Tuning a minibinder against a Legionella NifU-like protein

The surface covered by the binder ran from the target's N-terminal tail across a short helix bearing two phenylalanines to the edge of a beta strand. It belonged to a Legionella protein containing the N-terminal domain of NifU, an iron-sulfur cluster assembly protein. Every structure and binding effect described here was predicted, and nothing was measured.

Target sequence: MIYNELVERCFFKPCHAGILDCSEPYTVHARAGYPGRSGHFDLYLQSDSGLIKKARFKAFGNPYLIAGLELLCEQVENSSLDGHPHFEHRELARRLDLPKNQQQLVFLIETGYLSAINHMKEKLGV

Starting binder, 64 residues: DREIAEAIKNFKKQRRKYRRSPKKGQSPEARKALREAFLELIKLLEDFDDFWFDADDDDEEEEQ

Here is the predicted structure of the unmutated complex.
């Protein structure tokens, strides 16, 4: 198989695929990507008491995009909102074993994540 | 292409079966079947990295 075990596992059965209801308290949404090039996704975050309680995504893209979003959601869920701005795009690329022509996916994921975090900070007044 | 369409249909069928497996003890048989269906599909595709998947099964009939 051309994808590593981690990518296959996350692609076959992502645990964080889905949406959140943005009418609920401290629940935000961000969209990133382009339908004609790298795929696109929606990322949802919900916080409570300074923690990211839920992270969910909807995605249309290749296995690397879907696996990367699953790993991001897995990493951020139950983490501190204040102490979790540290996005390690090089680490994510290494874990996915991204080929050179797919390296842009981690920056796309980062863009959506930082956008969602900024929306969350706006709702919190920070 | 009818052959590609059938491979996509089979992949989605095996993906649903695998995803319905018990959370803790994921079925090795269901994962193997899904991997085989996936490999068959990617053999039919010229530029697999540009072929896009929906992460969810929502394009399927009711999952009740």
């Amino acid at each position: 198989m051309i994808y590593n075990e981690l990518v296959e596992r996350c692609f076959f059965k992502p645990c964080h695929a889905g949406i959140l209801d943005c009418s609920e308290p401290y629940t935000v949404h961000a969209r990133a990507g382009y339908p004609g090039r790298s795929g696109h996704f929606d990322l949802y975050l919900q916080s409570d008491s300074g923690l990211i309680k839920k992270a969910r995504f909807k995605a249309f893209g290749n296995p690397y995009l879907i696996a990367g979003l699953e790993l991001l959601c897995e990493q951020v869920e139950n983490s501190s909102l204040d102490g979790h701005p540290h996005f390690e795009h090089r680490e994510l690329a290494r874990r996915l074993d991204l080929p050179k022509n797919q390296q842009q996916l981690v920056f796309l994921i980062e863009t959506g994540y930082l956008s969602a975090i900024n929306h969350m900070k706006e709702k919190l007044g920070v | 292409d009818r052959e590609i369409a059938e491979a996509i249909k089979n992949f989605k069928k095996q993906r649903r079966k695998y995803r319905r497996s018990p959370k803790k003890g994921q079925s090795p048989e269901a994962r193997k079947a899904l991997r085989e269906a996936f490999l068959e599909l990617i053999k039919l595709l010229e530029d697999f990295d540009d072929f896009w998947f929906d992460a969810d099964d929502d394009d399927e009939e009711e999952e009740q």

Two binder helices surrounded target Phe11 and Phe12, while a short binder strand paired with target Ala59 and Gly61. All mutations were in the binder. Each mutant was made from, and compared with, the best design so far, called the working design.

The p.Ile42Leu mutant was predicted to bind more avidly than the starting design. In the binder's second helix, Ile42 had made no lasting contact, whereas leucine just reached target Tyr3. Moving the side chain's branch outward may have improved the fit, although binder Asp49 lost a backbone hydrogen bond to target Asn62. This became the working design.

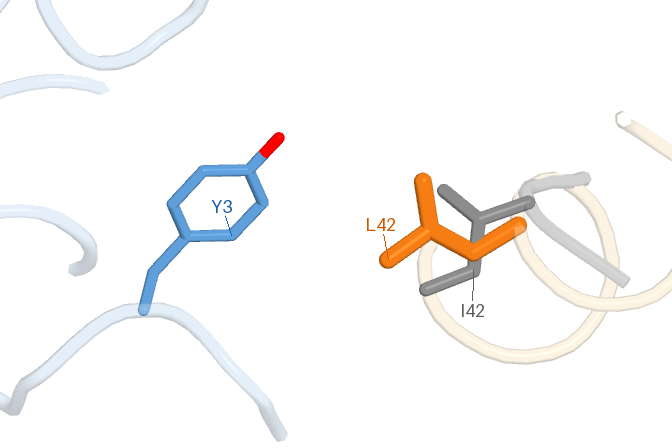
p.Ile42Leu beside target Tyr3, with the old side chain gray, the new one orange and the target blue. These views use one predicted model apiece and draw its polar contacts as dashes; only those that persist from model to model count as bonds in the text.

The p.Phe48Pro + p.Trp52Val + p.Asp56Gly mutant probably bound better, according to the prediction. Among these loop residues, Pro48 kept target Ile2 but left Tyr3, Val52 kept only target Phe60 from tryptophan's broad footprint, and Gly56 gave up a salt bridge to target Lys58. Meanwhile, binder Leu42 settled against target Tyr3, and binder Asp49 gained hydrogen bonds to target Tyr3 and Asn62. Less bulk may have let the loop sit better. All three mutations were carried forward.

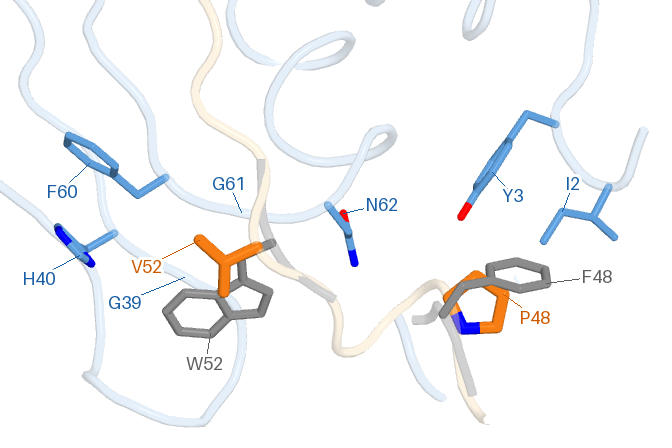
p.Phe48Pro + p.Trp52Val, with target residues including Ile2, Tyr3 and Phe60.

For p.Val52Pro, the predicted outcome was no real change in affinity. Proline lay against target Phe60 as valine had, suggesting that either compact side chain sufficed. Valine stayed.

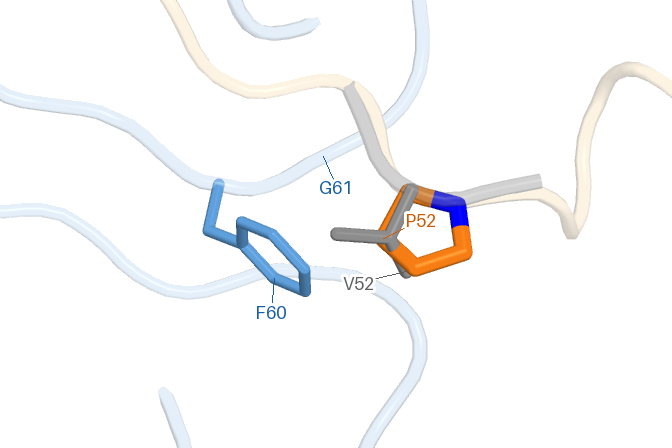
p.Val52Pro beside target Phe60 and Gly61.

The computed call for p.Glu61Gln was that binding stayed flat. Neither residue made a persistent target contact from the binder's acidic tail, and the mutation was dropped.

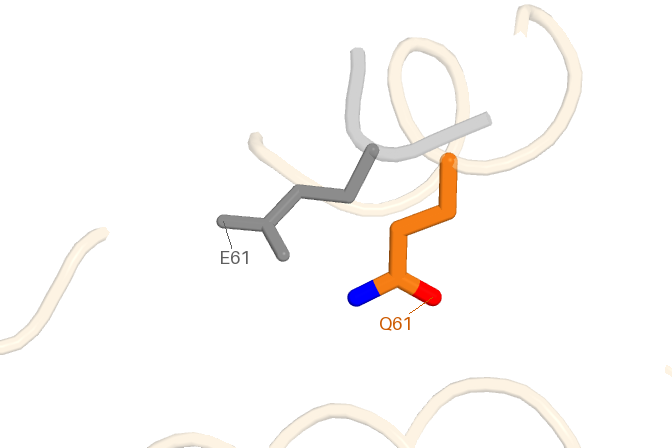
p.Glu61Gln, with no target residue near enough to draw.

In brief, predicted binding for p.Phe11Val was far worse. Binder Phe11, in the first helix, had rested against the target's own Phe11, and valine lost that contact. The shorter side chain presumably could not span the gap that the ring had filled.

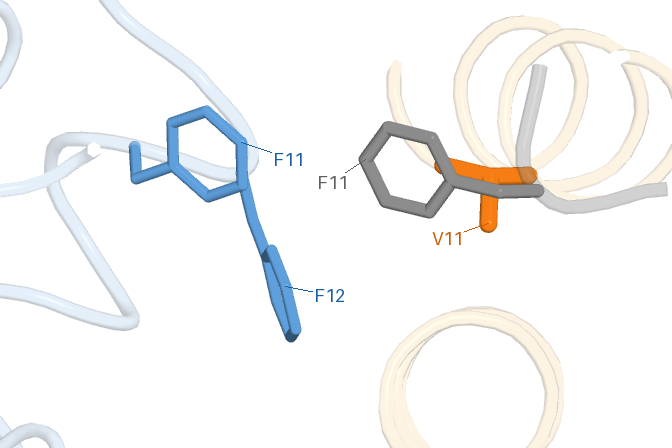
Binder p.Phe11Val opposite target Phe11 and Phe12.

The p.Arg35Ile substitution reduced modelled affinity. From the second helix, arginine had lain along target Met1 and Phe12 and formed a salt bridge with target Glu8. Isoleucine kept only Phe12, and binder Arg19 and Leu42 also lost contacts. The site seemed to suit a long side chain with a positive tip.

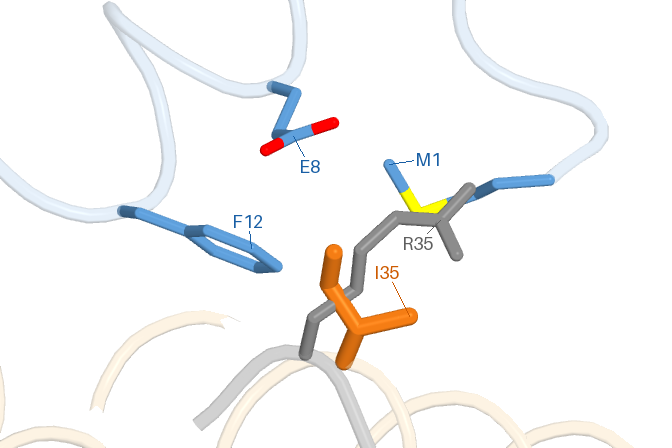
p.Arg35Ile among target Met1, Glu8 and Phe12.

The p.Tyr18Glu + p.Arg35Gly mutant was expected to bind far less avidly than the working design. In the first helix, Glu18 kept target Lys13 but lost tyrosine's contact with target Phe12. Gly35 lost the salt bridge and only grazed target Met1 and Phe12. Binder Arg19 also lost its hydrogen bonds to the target backbone. Both mutations removed cover from the same phenylalanine, so both may have contributed.

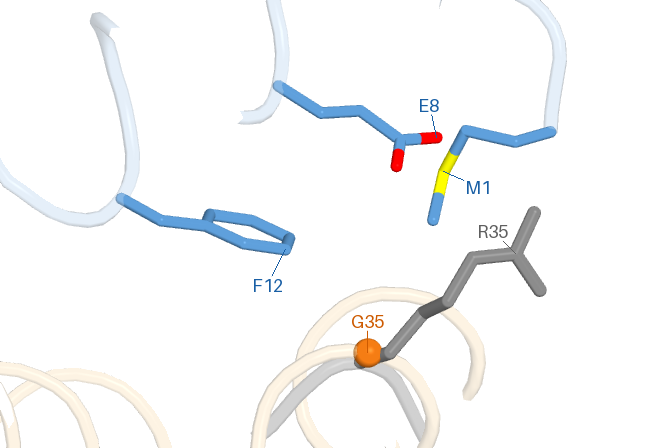
p.Arg35Gly with target Met1, Glu8 and Phe12.

The p.Arg15Glu + p.Gly25Trp + p.Leu39Asn mutant probably bound far worse, as modelled. The original residues had brushed target Phe12, brushed target Lys13 and leaned on target Met1, respectively. The mutant could not be placed reliably on the target, leaving no new contacts to explain the loss.

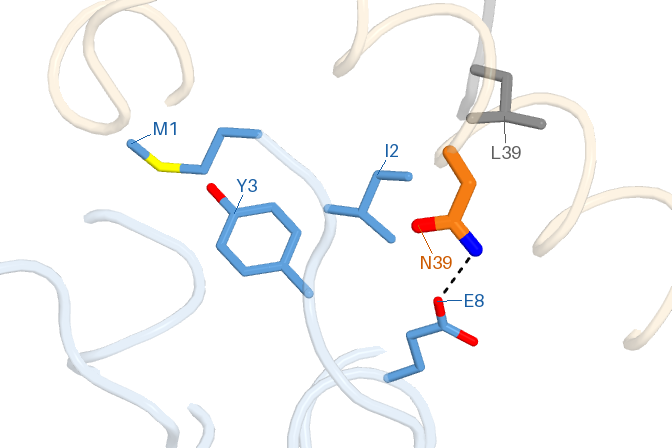
p.Leu39Asn near target Met1, Ile2, Tyr3 and Glu8.

For p.Asp49Ser + p.Phe53Ile, the prediction was essentially unchanged affinity. Ser49 lost the loop's hydrogen bonds to target Tyr3 and Asn62. In the strand, Ile53 still met target Phe11 and kept its backbone bond to target Gly61, but left target Pro63. Binder Phe51 moved onto target Phe11 and Pro63, perhaps compensating. Neither mutation was kept.

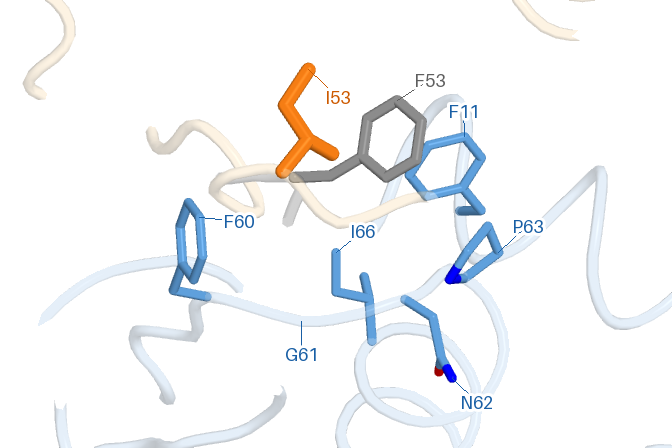
p.Phe53Ile, with target residues including Phe11, Gly61 and Pro63.

The call for p.Arg19Val + p.Gly25Glu + p.Phe53Ala was that predicted binding fell sharply. Arg19, in the first helix, had hydrogen-bonded to the backbone of target Phe11 and Phe12, which a valine side chain cannot do. Glu25 made no lasting contact, while Ala53 kept the strand pairing and target Phe11 but lost target Pro63. Losing arginine was a plausible cause, though it was not isolated.

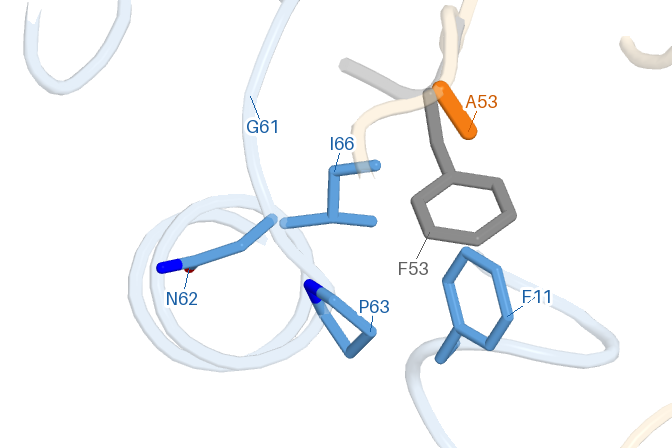
p.Phe53Ala, with target residues including Phe11, Gly61 and Pro63.

In a word, the predicted effect of p.Leu42Val + p.Val52His + p.Phe53Thr was neutral. Val42 no longer reached target Tyr3, while His52 spread across target Ser38, Phe60, Gly61 and Asn62, possibly offsetting that loss. Thr53 preserved the backbone bond and the contact with target Phe11, again suggesting that a ring was dispensable there. The working design stood.

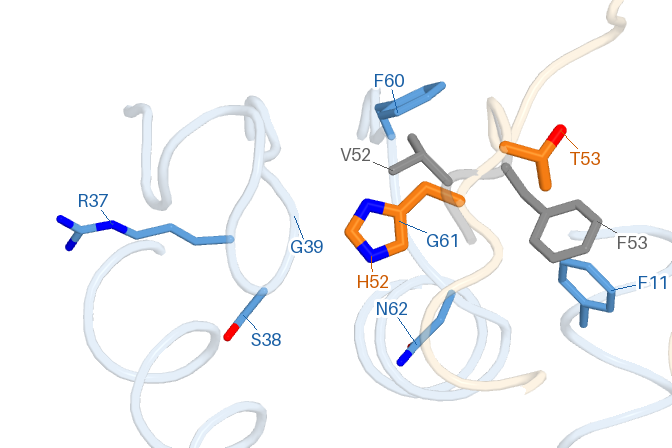
p.Val52His + p.Phe53Thr, with target residues including Phe11, Ser38, Phe60 and Gly61.

The p.Phe11Tyr + p.Phe53Glu + p.Ala55Lys substitutions greatly reduced computed affinity. Both phenylalanines had touched target Phe11, and Ala55 had paired with the backbone of target Ala59. A hydroxyl and a charge may have been costly to bury in that nonpolar patch, but no trustworthy complex emerged to show it.

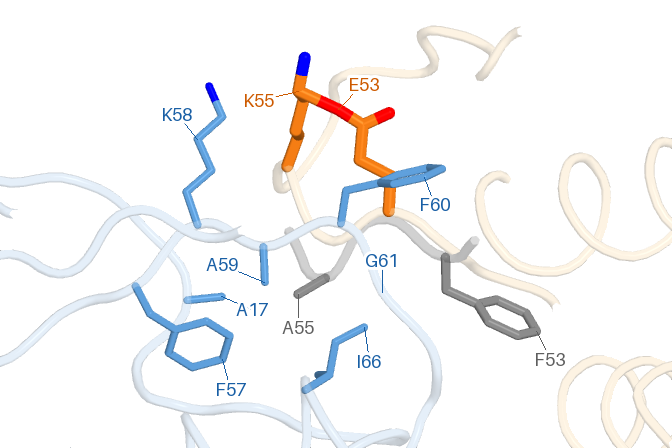
p.Phe53Glu + p.Ala55Lys, with target residues including Lys58, Ala59, Gly61 and Ile66.

The p.Tyr18Trp + p.Arg31Met mutant was predicted to bind much less avidly than the working design. Trp18 still contacted target Phe12 and Lys13. In the second helix, Met31 traded arginine's salt bridges with target Glu5 and Glu8 for contact with target Phe12, which binder Arg35 ceased to cover. Lost charge pairing, crowding by the larger ring, or both could have been responsible.

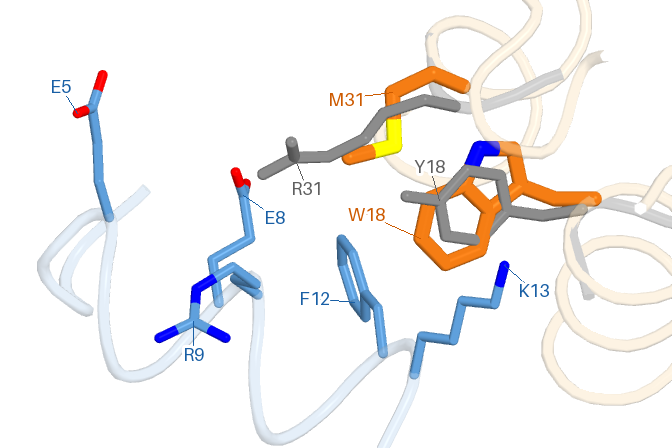
p.Tyr18Trp + p.Arg31Met with target Glu5, Glu8, Arg9, Phe12 and Lys13.

The p.Tyr18Gln + p.Leu42Val + p.Asp57Glu mutant bound far worse, going by the prediction. Gln18 only skimmed target Phe12, and binder Arg19 lost its hydrogen bonds to the target backbone. Val42 left target Tyr3, while Glu57 kept a loop salt bridge to target Lys58 and added target Phe60. Since Val42 had been tolerated in another combination, losing tyrosine seemed the likeliest cause.

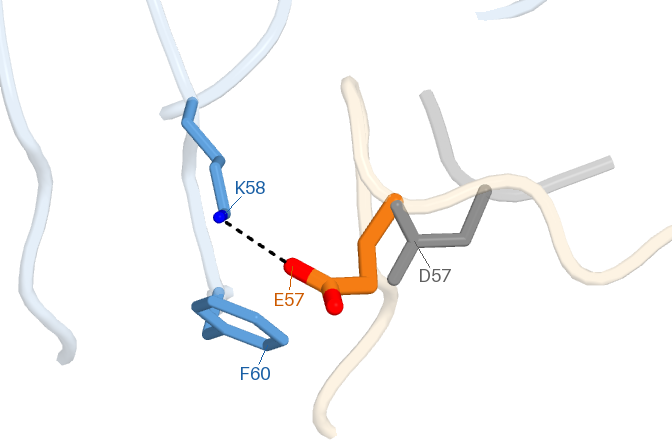
p.Asp57Glu beside target Lys58 and Phe60.

For p.Arg19Leu + p.Gly25Gln, the predicted outcome was a large loss of affinity. Leu19 still touched target Lys13 but could not donate arginine's hydrogen bonds. Gln25 had no stable contact, and binder Asp49 changed partners. Backbone carbonyls at the end of a helix favor donors and positive charge, which may explain why neither leucine nor valine stood in for arginine.

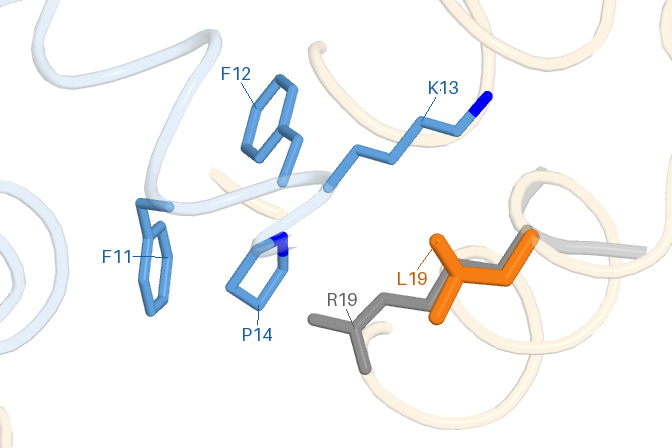
p.Arg19Leu with target Phe11, Phe12, Lys13 and Pro14.

The computed call for p.Lys24Gln + p.Gly25Asp + p.Phe38Leu was roughly level binding. The two loop positions lost only glancing contacts with target Lys13. In the second helix, Leu38 kept target Tyr3 and Phe11 but released Met1 and Phe12, while binder Arg31 picked up the latter. These mutations were not kept, but they suggested that replacing Gly25 was not harmful in itself.

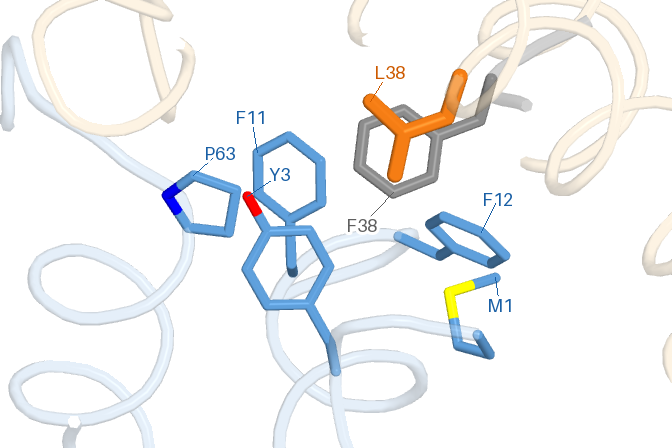
p.Phe38Leu among target Met1, Tyr3, Phe11, Phe12 and Pro63.

In a word, predicted binding for p.Asp1Ser + p.Asp54Glu was better. The binder's first residue had no regular target contact in either form, and Glu54, in the strand, lay against target Phe60 as aspartate had. The contacts did not explain the gain. Both mutations entered the working design.

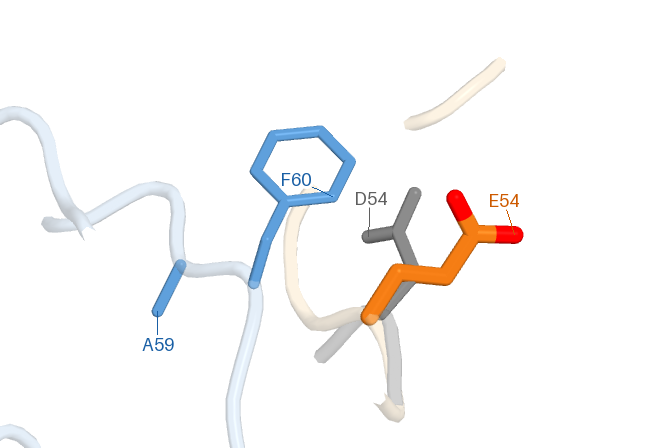
p.Asp54Glu beside target Ala59 and Phe60.

The p.Gly56Asn + p.Glu63Asp substitutions were about neutral for modelled affinity. Asn56 exchanged glycine's faint contacts for a firmer one with target Ala17, and binder position 63 remained unengaged in the tail. Neither was adopted.

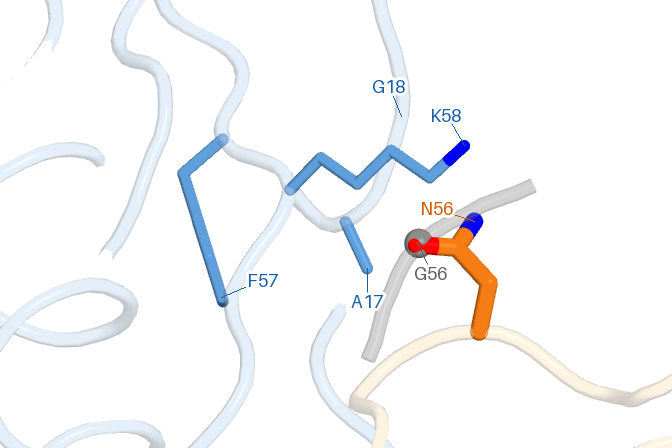
p.Gly56Asn with target Ala17, Gly18, Phe57 and Lys58.

The best design overall carried p.Asp1Ser + p.Ile42Leu + p.Phe48Pro + p.Trp52Val + p.Asp54Glu + p.Asp56Gly. It was predicted to bind far better than the start, with a confidently modelled interface.

Final sequence: SREIAEAIKNFKKQRRKYRRSPKKGQSPEARKALREAFLELLKLLEDPDDFVFEAGDDDEEEEQ

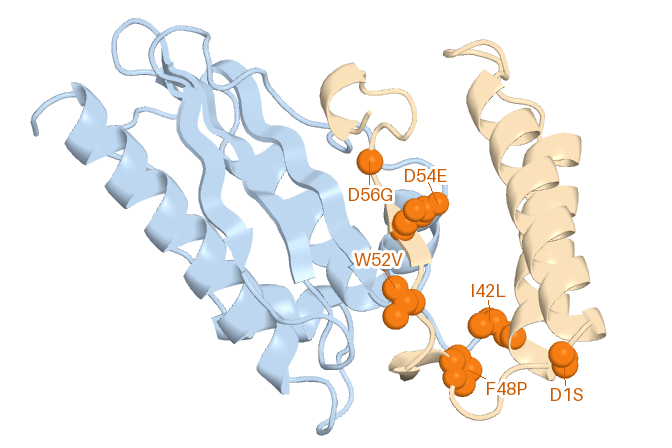
The final complex, with the target pale blue, the binder pale orange and side chains that differ from the start as orange spheres.

The predictions favored a binder that enclosed target Phe11 and Phe12 with nonpolar surface and edged them with arginines. The clearest evidence was for phenylalanine at binder position 11 and arginine at 35, each tested alone. Combined mutations also pointed to tyrosine at 18, arginine at 19 for the target backbone, and arginine at 31 for target Glu5 and Glu8. Leucine at binder position 42 helped, apparently by reaching target Tyr3. So did smaller loop residues at 48, 52 and 56 as a group, and Ser1 with Glu54 as a pair.

Along the target strand, backbone pairing seemed to matter more than side-chain size, with isoleucine or threonine tolerated at binder position 53 in combinations. The predictions argued against shrinking binder Phe11, replacing binder Tyr18, exchanging the interface arginines for nonpolar residues and, less certainly, putting polar or charged groups against target Met1 or a charge against target Phe11.